# A minibinder against a DUF7768 domain-containing protein

Target sequence: MHRNSEGYADPTAGAAMQRILYQQYIERQKKRNAYKNRRKIYVASRYAGDIEENVQAAIRYCRRVIEAGYMPIASHLLYPQMLNDSDVEEREIGLMFGLALLRMCDEVWVFGEISRGMAEEIKEAKERKKTLRYFREETT

Starting binder, 82 residues: SDPIPKTFDEEVAAAERRMREALEDPDFGDPSPEGAAASFSTAFDLFFIAVRLAKTGKLTREQGRELFRLLFEVVEIAEAAQ

Computed backbone of the complex, before any changes:
Amino acid sequence: MHRNSEGYADPTAGAAMQRILYQQYIERQKKRNAYKNRRKIYVASRYAGDIEENVQAAIRYCRRVIEAGYMPIASHLLYPQMLNDSDVEEREIGLMFGLALLRMCDEVWVFGEISRGMAEEIKEAKERKKTLRYFREETT
Amino acid sequence: SDPIPKTFDEEVAAAERRMREALEDPDFGDPSPEGAAASFSTAFDLFFIAVRLAKTGKLTREQGRELFRLLFEVVEIAEAAQ
Repeated sequence: MHRNSEGYADPTAGAAMQRILYQQYIERQKKRNAYKNRRKIYVASRYAGDIEENVQAAIRYCRRVIEAGYMPIASHLLYPQMLNDSDVEEREIGLMFGLALLRMCDEVWVFGEISRGMAEEIKEAKERKKTLRYFREETT
Repeated sequence: SDPIPKTFDEEVAAAERRMREALEDPDFGDPSPEGAAASFSTAFDLFFIAVRLAKTGKLTREQGRELFRLLFEVVEIAEAAQ
């Protein structure tokens, strides 16, 4: 037996261990469910221009959302890995996808200077009456 | 202490299974409160599977397009249900 063969033979101690393991299982499920049910924050930040730098900034912004206890949704970190951003039609589909995700999020957090694409996201957030929060671009 | 992380092929299979289960769920796409909940659950489950697949770096361009098309359609269905 797994635990019995490792010197865990006392039935009373086994019952106590089972209660402890069950409580730990319950606590893990609560944490897992709490994370999945956390507020969803749409991360709006610049992508175009210096793409590599803007991607790294977006990752830092997502980390800030996580540290605040929320779930970041950064569509511009996902869809360019699947669509050709240089193709006009695929870029438009990516924008439509991002706006659909935004409408399902609880809040929109806007980081840094507002680009044209971010302006569209902000307009949608206002139309949907989403909470908007504005943050400065992070340095160093 | 935790289960072994899924491989790329296992995550692809998980996405396919999740979509099949959604298409067989009578609540999926229904405009009722139960339908909206089922549809949102599907959309976010598939979104996070897509994130894990993208992070592997193993998606081909064709696989990425197919996954995105599926995800986009599910998200549209979920939005329409609310």

The site on this DUF7768 domain-containing protein is a largely hydrophobic patch that includes I73, L78, M82, F97, L101 and M104, bordered by charged residues such as K40, E90 and R103. The binder meets it with helices 2 and 3. Every structure and outcome here is a model prediction, and none comes from an experiment. Each candidate is made from the best design so far and compared with it.

## Helix 2 on the hydrophobic patch

Does F47N improve predicted binding, or is it a liability? It is a liability. The binder's F47 lies against target I73, L78, F97 and L101, and with asparagine there the complex cannot be modelled reliably. A short, polar amide probably makes a poor substitute for a ring in such oily surroundings.

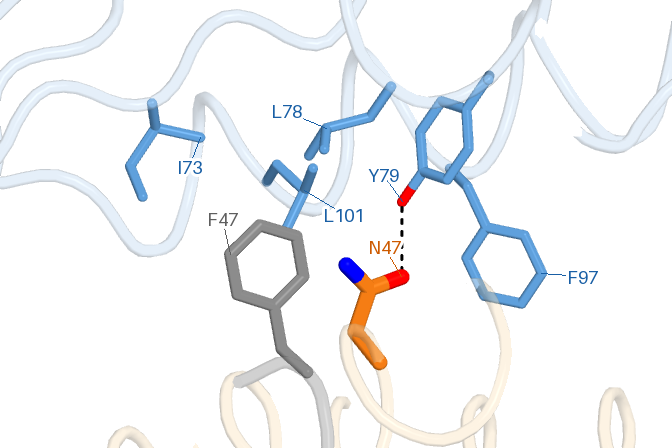
F47N near target I73, L78, F97 and L101, with the old side chain in gray, the new one in orange and target residues in blue. Dashes in these pictures mark polar contacts in a single prediction; the discussion ignores those that don't recur across predictions.

Does F44V compromise binding? Yes, it is predicted to. The binder's F44 rests on target K40 and M104, while the valine candidate has no well-defined placement. Valine is still hydrophobic, so its shorter reach or its poorer fit to a helix may be the cause.

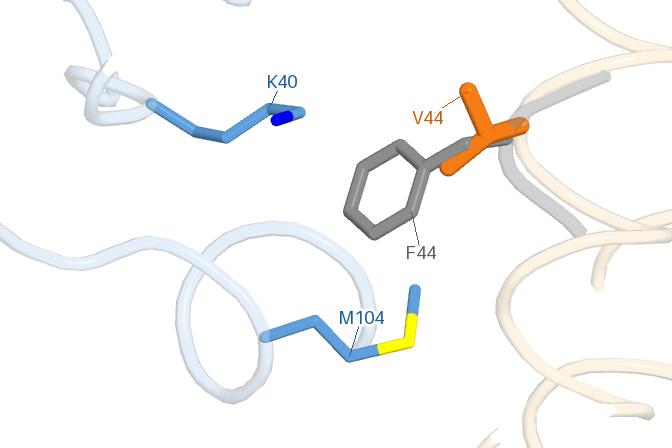
F44V laid onto the earlier design's pose, beside target K40 and M104.

Is this a worse binder after V51M? No, it is predicted to bind far better, and V51M is carried forward. The binder's valine touches only target L78, whereas methionine reaches L77 as well. Elsewhere, binder F48, F72 and V75 gain contacts with target I73, I93 and F97, respectively. The longer, flexible side chain seems to help both helices settle onto the patch.

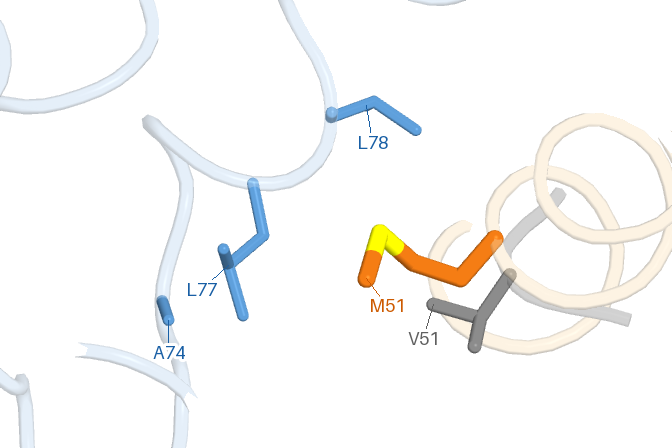
V51M with target A74, L77 and L78.

Would F47E leave binding unaffected? No, predicted binding drops sharply. Without the binder's ring against target I73, L78, F97 and L101, no convincing complex emerges. Burying a charge likely costs even more than burying asparagine's neutral amide.

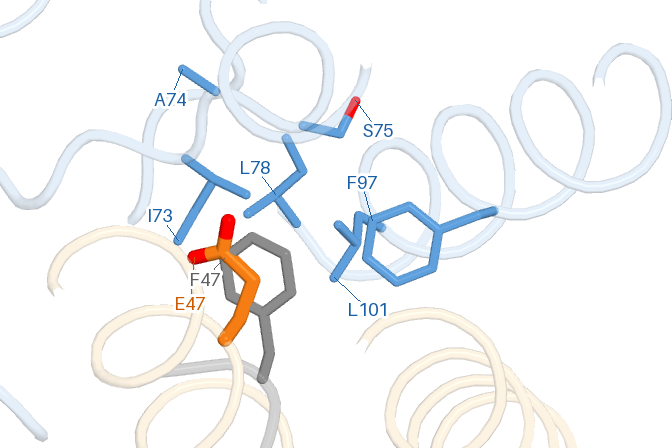
F47E among target I73, L78, F97 and L101.

## Helix 3 and its neighbours on helix 2

Gain, loss or no change from F68Y? A predicted loss. Like phenylalanine, the binder's tyrosine touches target M82, L83, I93 and F97, and it adds a hydrogen bond to the I93 backbone. However, it loses target Y79, and binder Q82 loses a hydrogen bond to the backbone of target R103. The new bond may not repay the cost of fitting a hydroxyl into a nonpolar pocket.

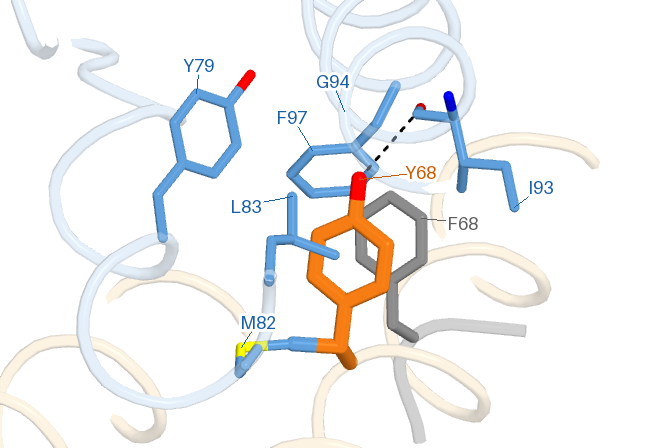
F68Y with target Y79, M82, L83, I93 and F97.

How does binding shift, if at all, with K55G and E79A together? It shifts upward in the prediction, and both changes are carried forward. Binder K55 has no lasting target contact, and glycine only grazes target Q81. Binder E79 touches target R103 and M104 and forms a salt bridge with R128, whereas alanine sits against A100 and M104. Binder A43 also gains target M104, and F44 gains target C105. A smaller residue at 79 may allow a closer approach, but neither change is tested alone.

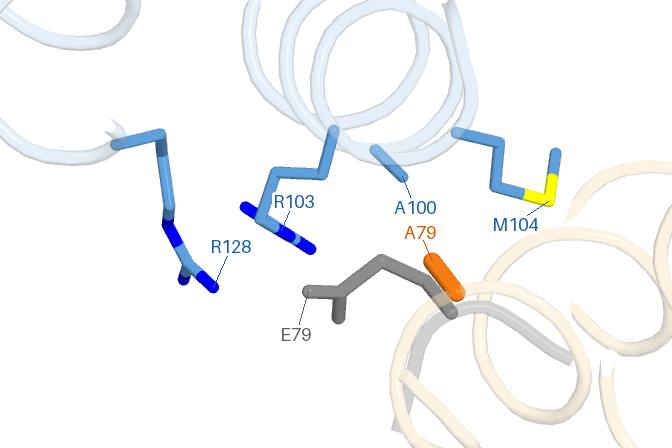
E79A with target A100, R103, M104 and R128.

Do D45N and V75L improve binding, or are they a liability? They are predicted to be a serious liability. Binder D45 forms a salt bridge with target K36, and V75 fits against target F97, A100 and L101. With both changed, the binder's placement becomes uncertain. The lost charge, crowding by leucine or both could be responsible.

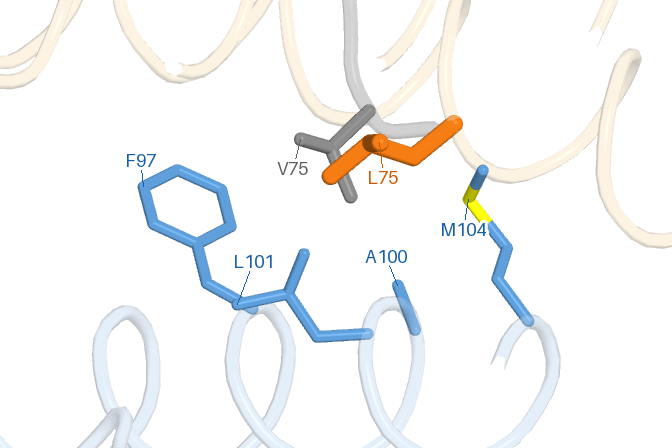
V75L with target F97, A100, L101 and M104.

Do F44A and L67F compromise predicted binding? Yes, severely. Binder F44 now spans target K40, I73, M104 and C105, and L67 touches target M82. The candidate yields no dependable complex. Removing the ring plausibly hurts, as F44V suggests, but the added bulk at 67 may contribute too.

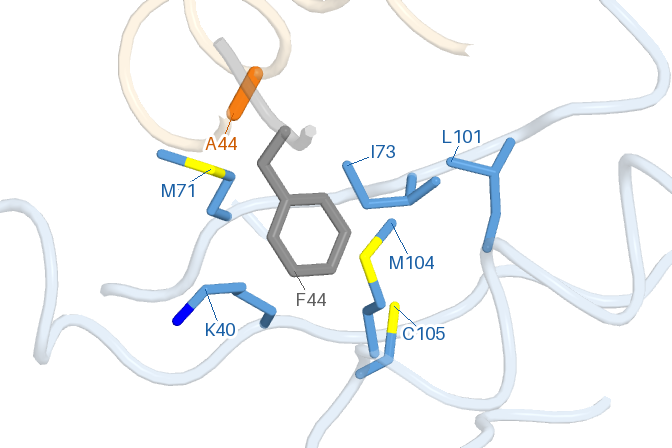
F44A with target K40, I73, M104 and C105.

## Around target M104 and M82

Is this a worse binder after A78V? Yes, it is expected to bind less well. On helix 3, the binder's alanine only brushes target M104. Valine makes fuller contact, but binder A43 loses its own contact with that methionine, suggesting that the extra bulk disturbs the neighbouring fit.

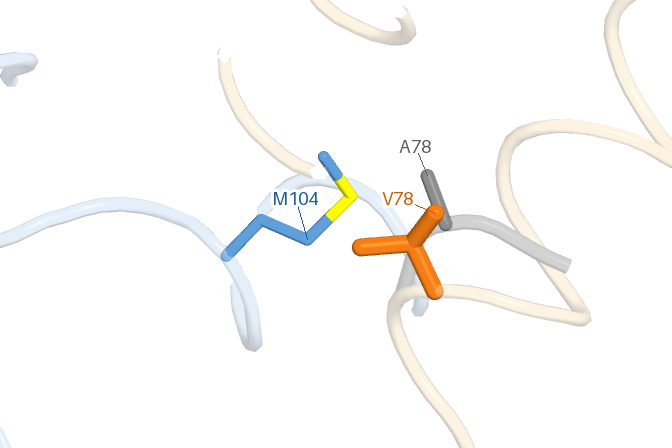
A78V beside target M104.

Is it true that G64Q would leave binding unaffected? No, computed binding falls steeply. At this helix 3 position, glycine and glutamine both just skim target M82, yet binder F68 loses target Y79 and I93. The added side chain may nudge the helix out of place while offering little in return.

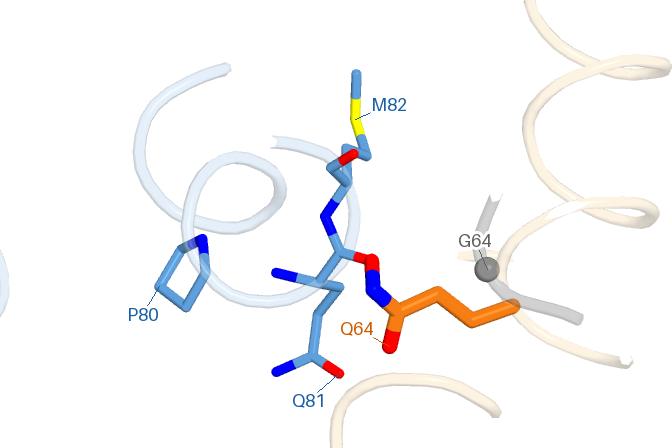
G64Q with target P80, Q81 and M82.

Gain, loss or no change from A43M? A large predicted loss. Binder A43, on helix 2, already meets target M104, and the methionine candidate cannot be positioned with confidence. There is probably too little room for a long side chain.

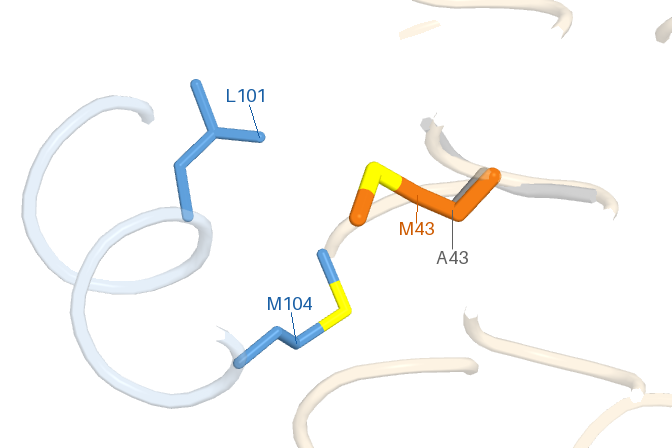
A43M laid onto the earlier design's pose, near target L101 and M104.

Which way, if any, does binding move with A78L? It moves far downward in the prediction. The binder's leucine presses on target M104, which alanine hardly reaches, but binder A43 loses M104 and F44 loses target C105. Together with A78V, this suggests that the penalty at this position grows with size.

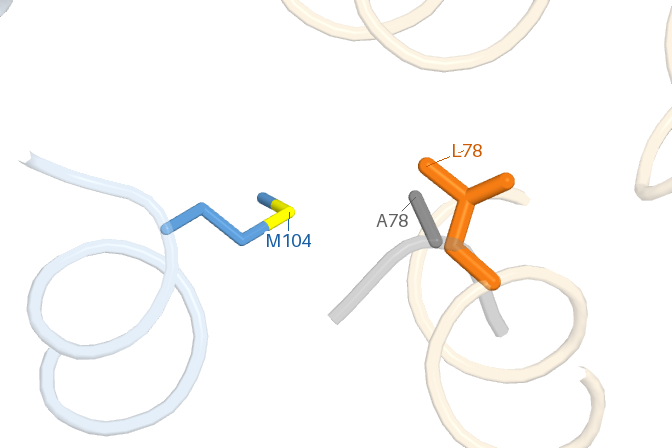
A78L beside target M104.

## Around target F97

Does L71G help binding, or is it a liability? It is a major predicted liability. Binder L71, on helix 3, lies against target F97, and glycine leaves the complex without a reliable arrangement. It removes the hydrophobic side chain and may also loosen the helix.

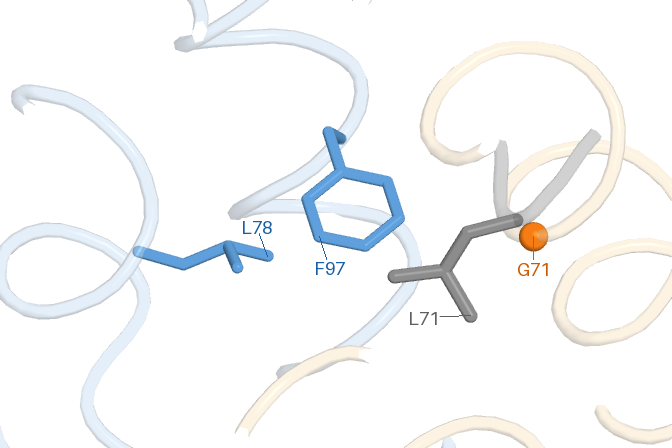
L71G with target L78 and F97.

Does F72L compromise binding relative to the best design so far? Yes, modelled binding weakens. The binder's phenylalanine covers target I93, M96 and F97, while leucine keeps only F97. The breadth of the ring appears to matter here.

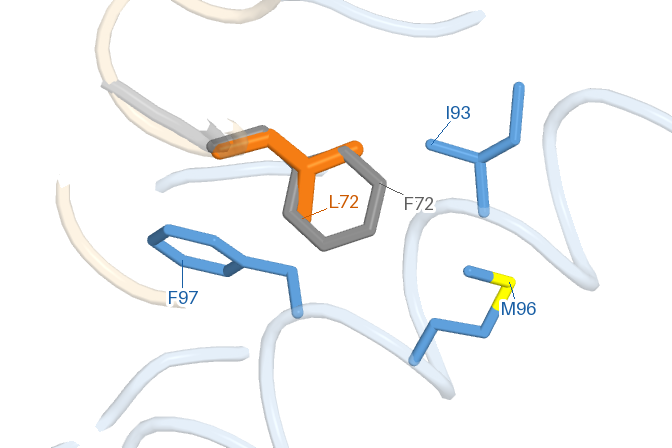
F72L with target I93, M96 and F97.

## The polar rim

Is this a worse binder after R65Q and Q82E? No, it is predicted to bind about the same, and neither change is kept. In the best design so far, binder R65 only grazes target M82, and glutamine lightly touches M82 and E90. At the binder's tail, Q82 has no steady partner, while glutamate forms salt bridges with target R128 and K130. Such bridges may be worth little when exposed to water, or the two changes may offset each other.

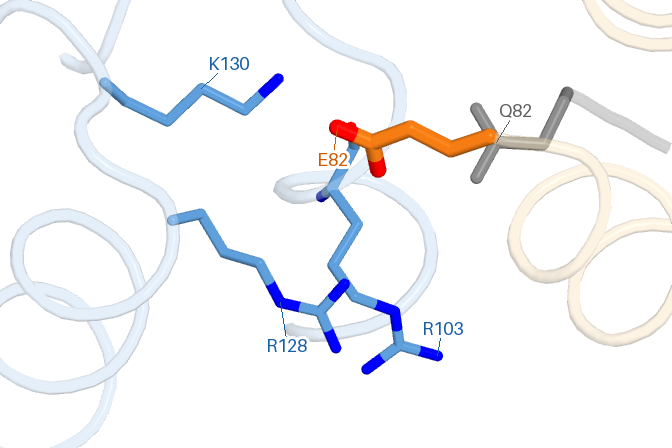
Q82E with target R103, R128 and K130.

Would F40R leave binding unaffected? No, predicted binding rises, and F40R is carried forward. On helix 2, the binder's phenylalanine touches target M104. Arginine keeps that contact, donates a hydrogen bond to the M104 backbone and forms a salt bridge with target D106. Binder A79 gains target R103 and Q82 gains target M104, although M51 loses target L77. A nonpolar stem with a charged tip seems to suit this border well enough to outweigh the nearby positive charge of target K40.

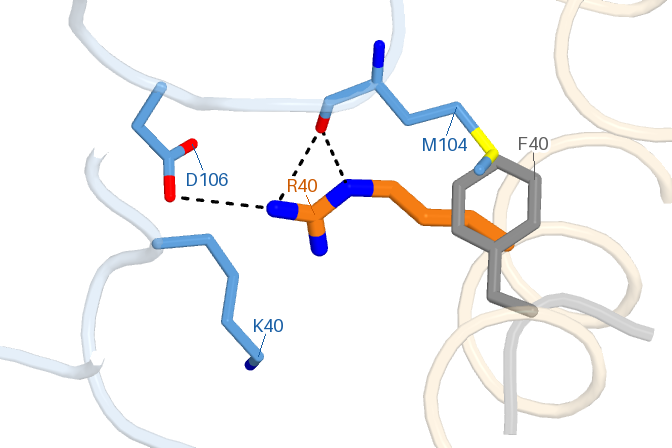
F40R with target K40, M104 and D106.

Gain, loss or no change from A54S? Essentially no predicted change, so alanine stays. Binder A54, on helix 2, rests against target Q81. Serine forms a hydrogen bond with it instead, and binder M51 regains target L77. The new bond may simply replace bonds to water.

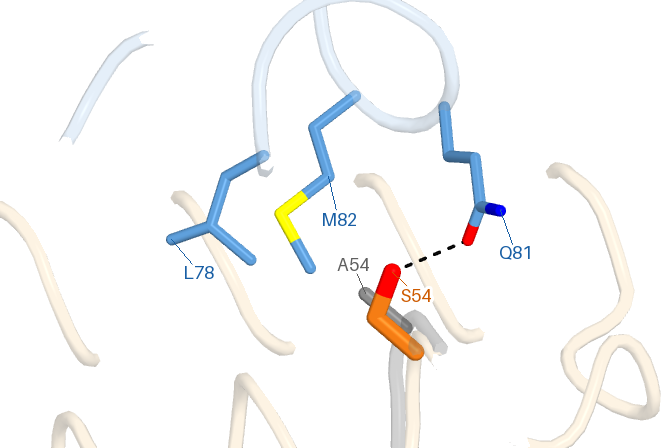
A54S with target L78, Q81 and M82.

## The whole interface

The best design overall carries F40R, V51M, K55G and E79A. It is predicted to bind far better than the starting binder, with a confidently modelled interface.

Its sequence: SDPIPKTFDEEVAAAERRMREALEDPDFGDPSPEGAAASRSTAFDLFFIAMRLAGTGKLTREQGRELFRLLFEVVEIAAAAQ

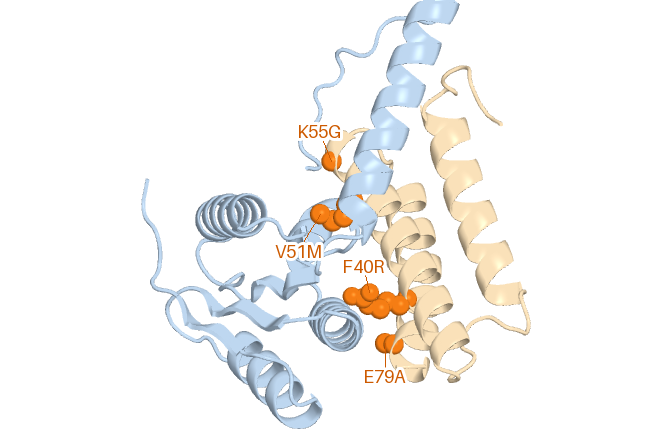
The whole final complex, with the target in pale blue, the binder in pale orange and the side chains that differ from the start as orange spheres.

The predictions favor a broad hydrophobic face on the binder. Phenylalanines at 44, 47, 68 and 72 and leucine at 71 cover the target's patch, and methionine outperforms valine at 51, beside target L78. Around this core they favor small residues: alanine at 43 and 78, near target M104, and glycine at 64, near target M82. At the rim they favor arginine at 40, within reach of target D106. Binder G55 and A79, like the retained D45, L67 and V75, have support only from paired changes.

By the same predictions, a design should avoid polar or charged residues at 47, a hydroxyl on the ring at 68, smaller side chains in the core, and added bulk at 43, 64 or 78. An extra hydrogen bond or salt bridge at the edge does not by itself ensure better predicted binding.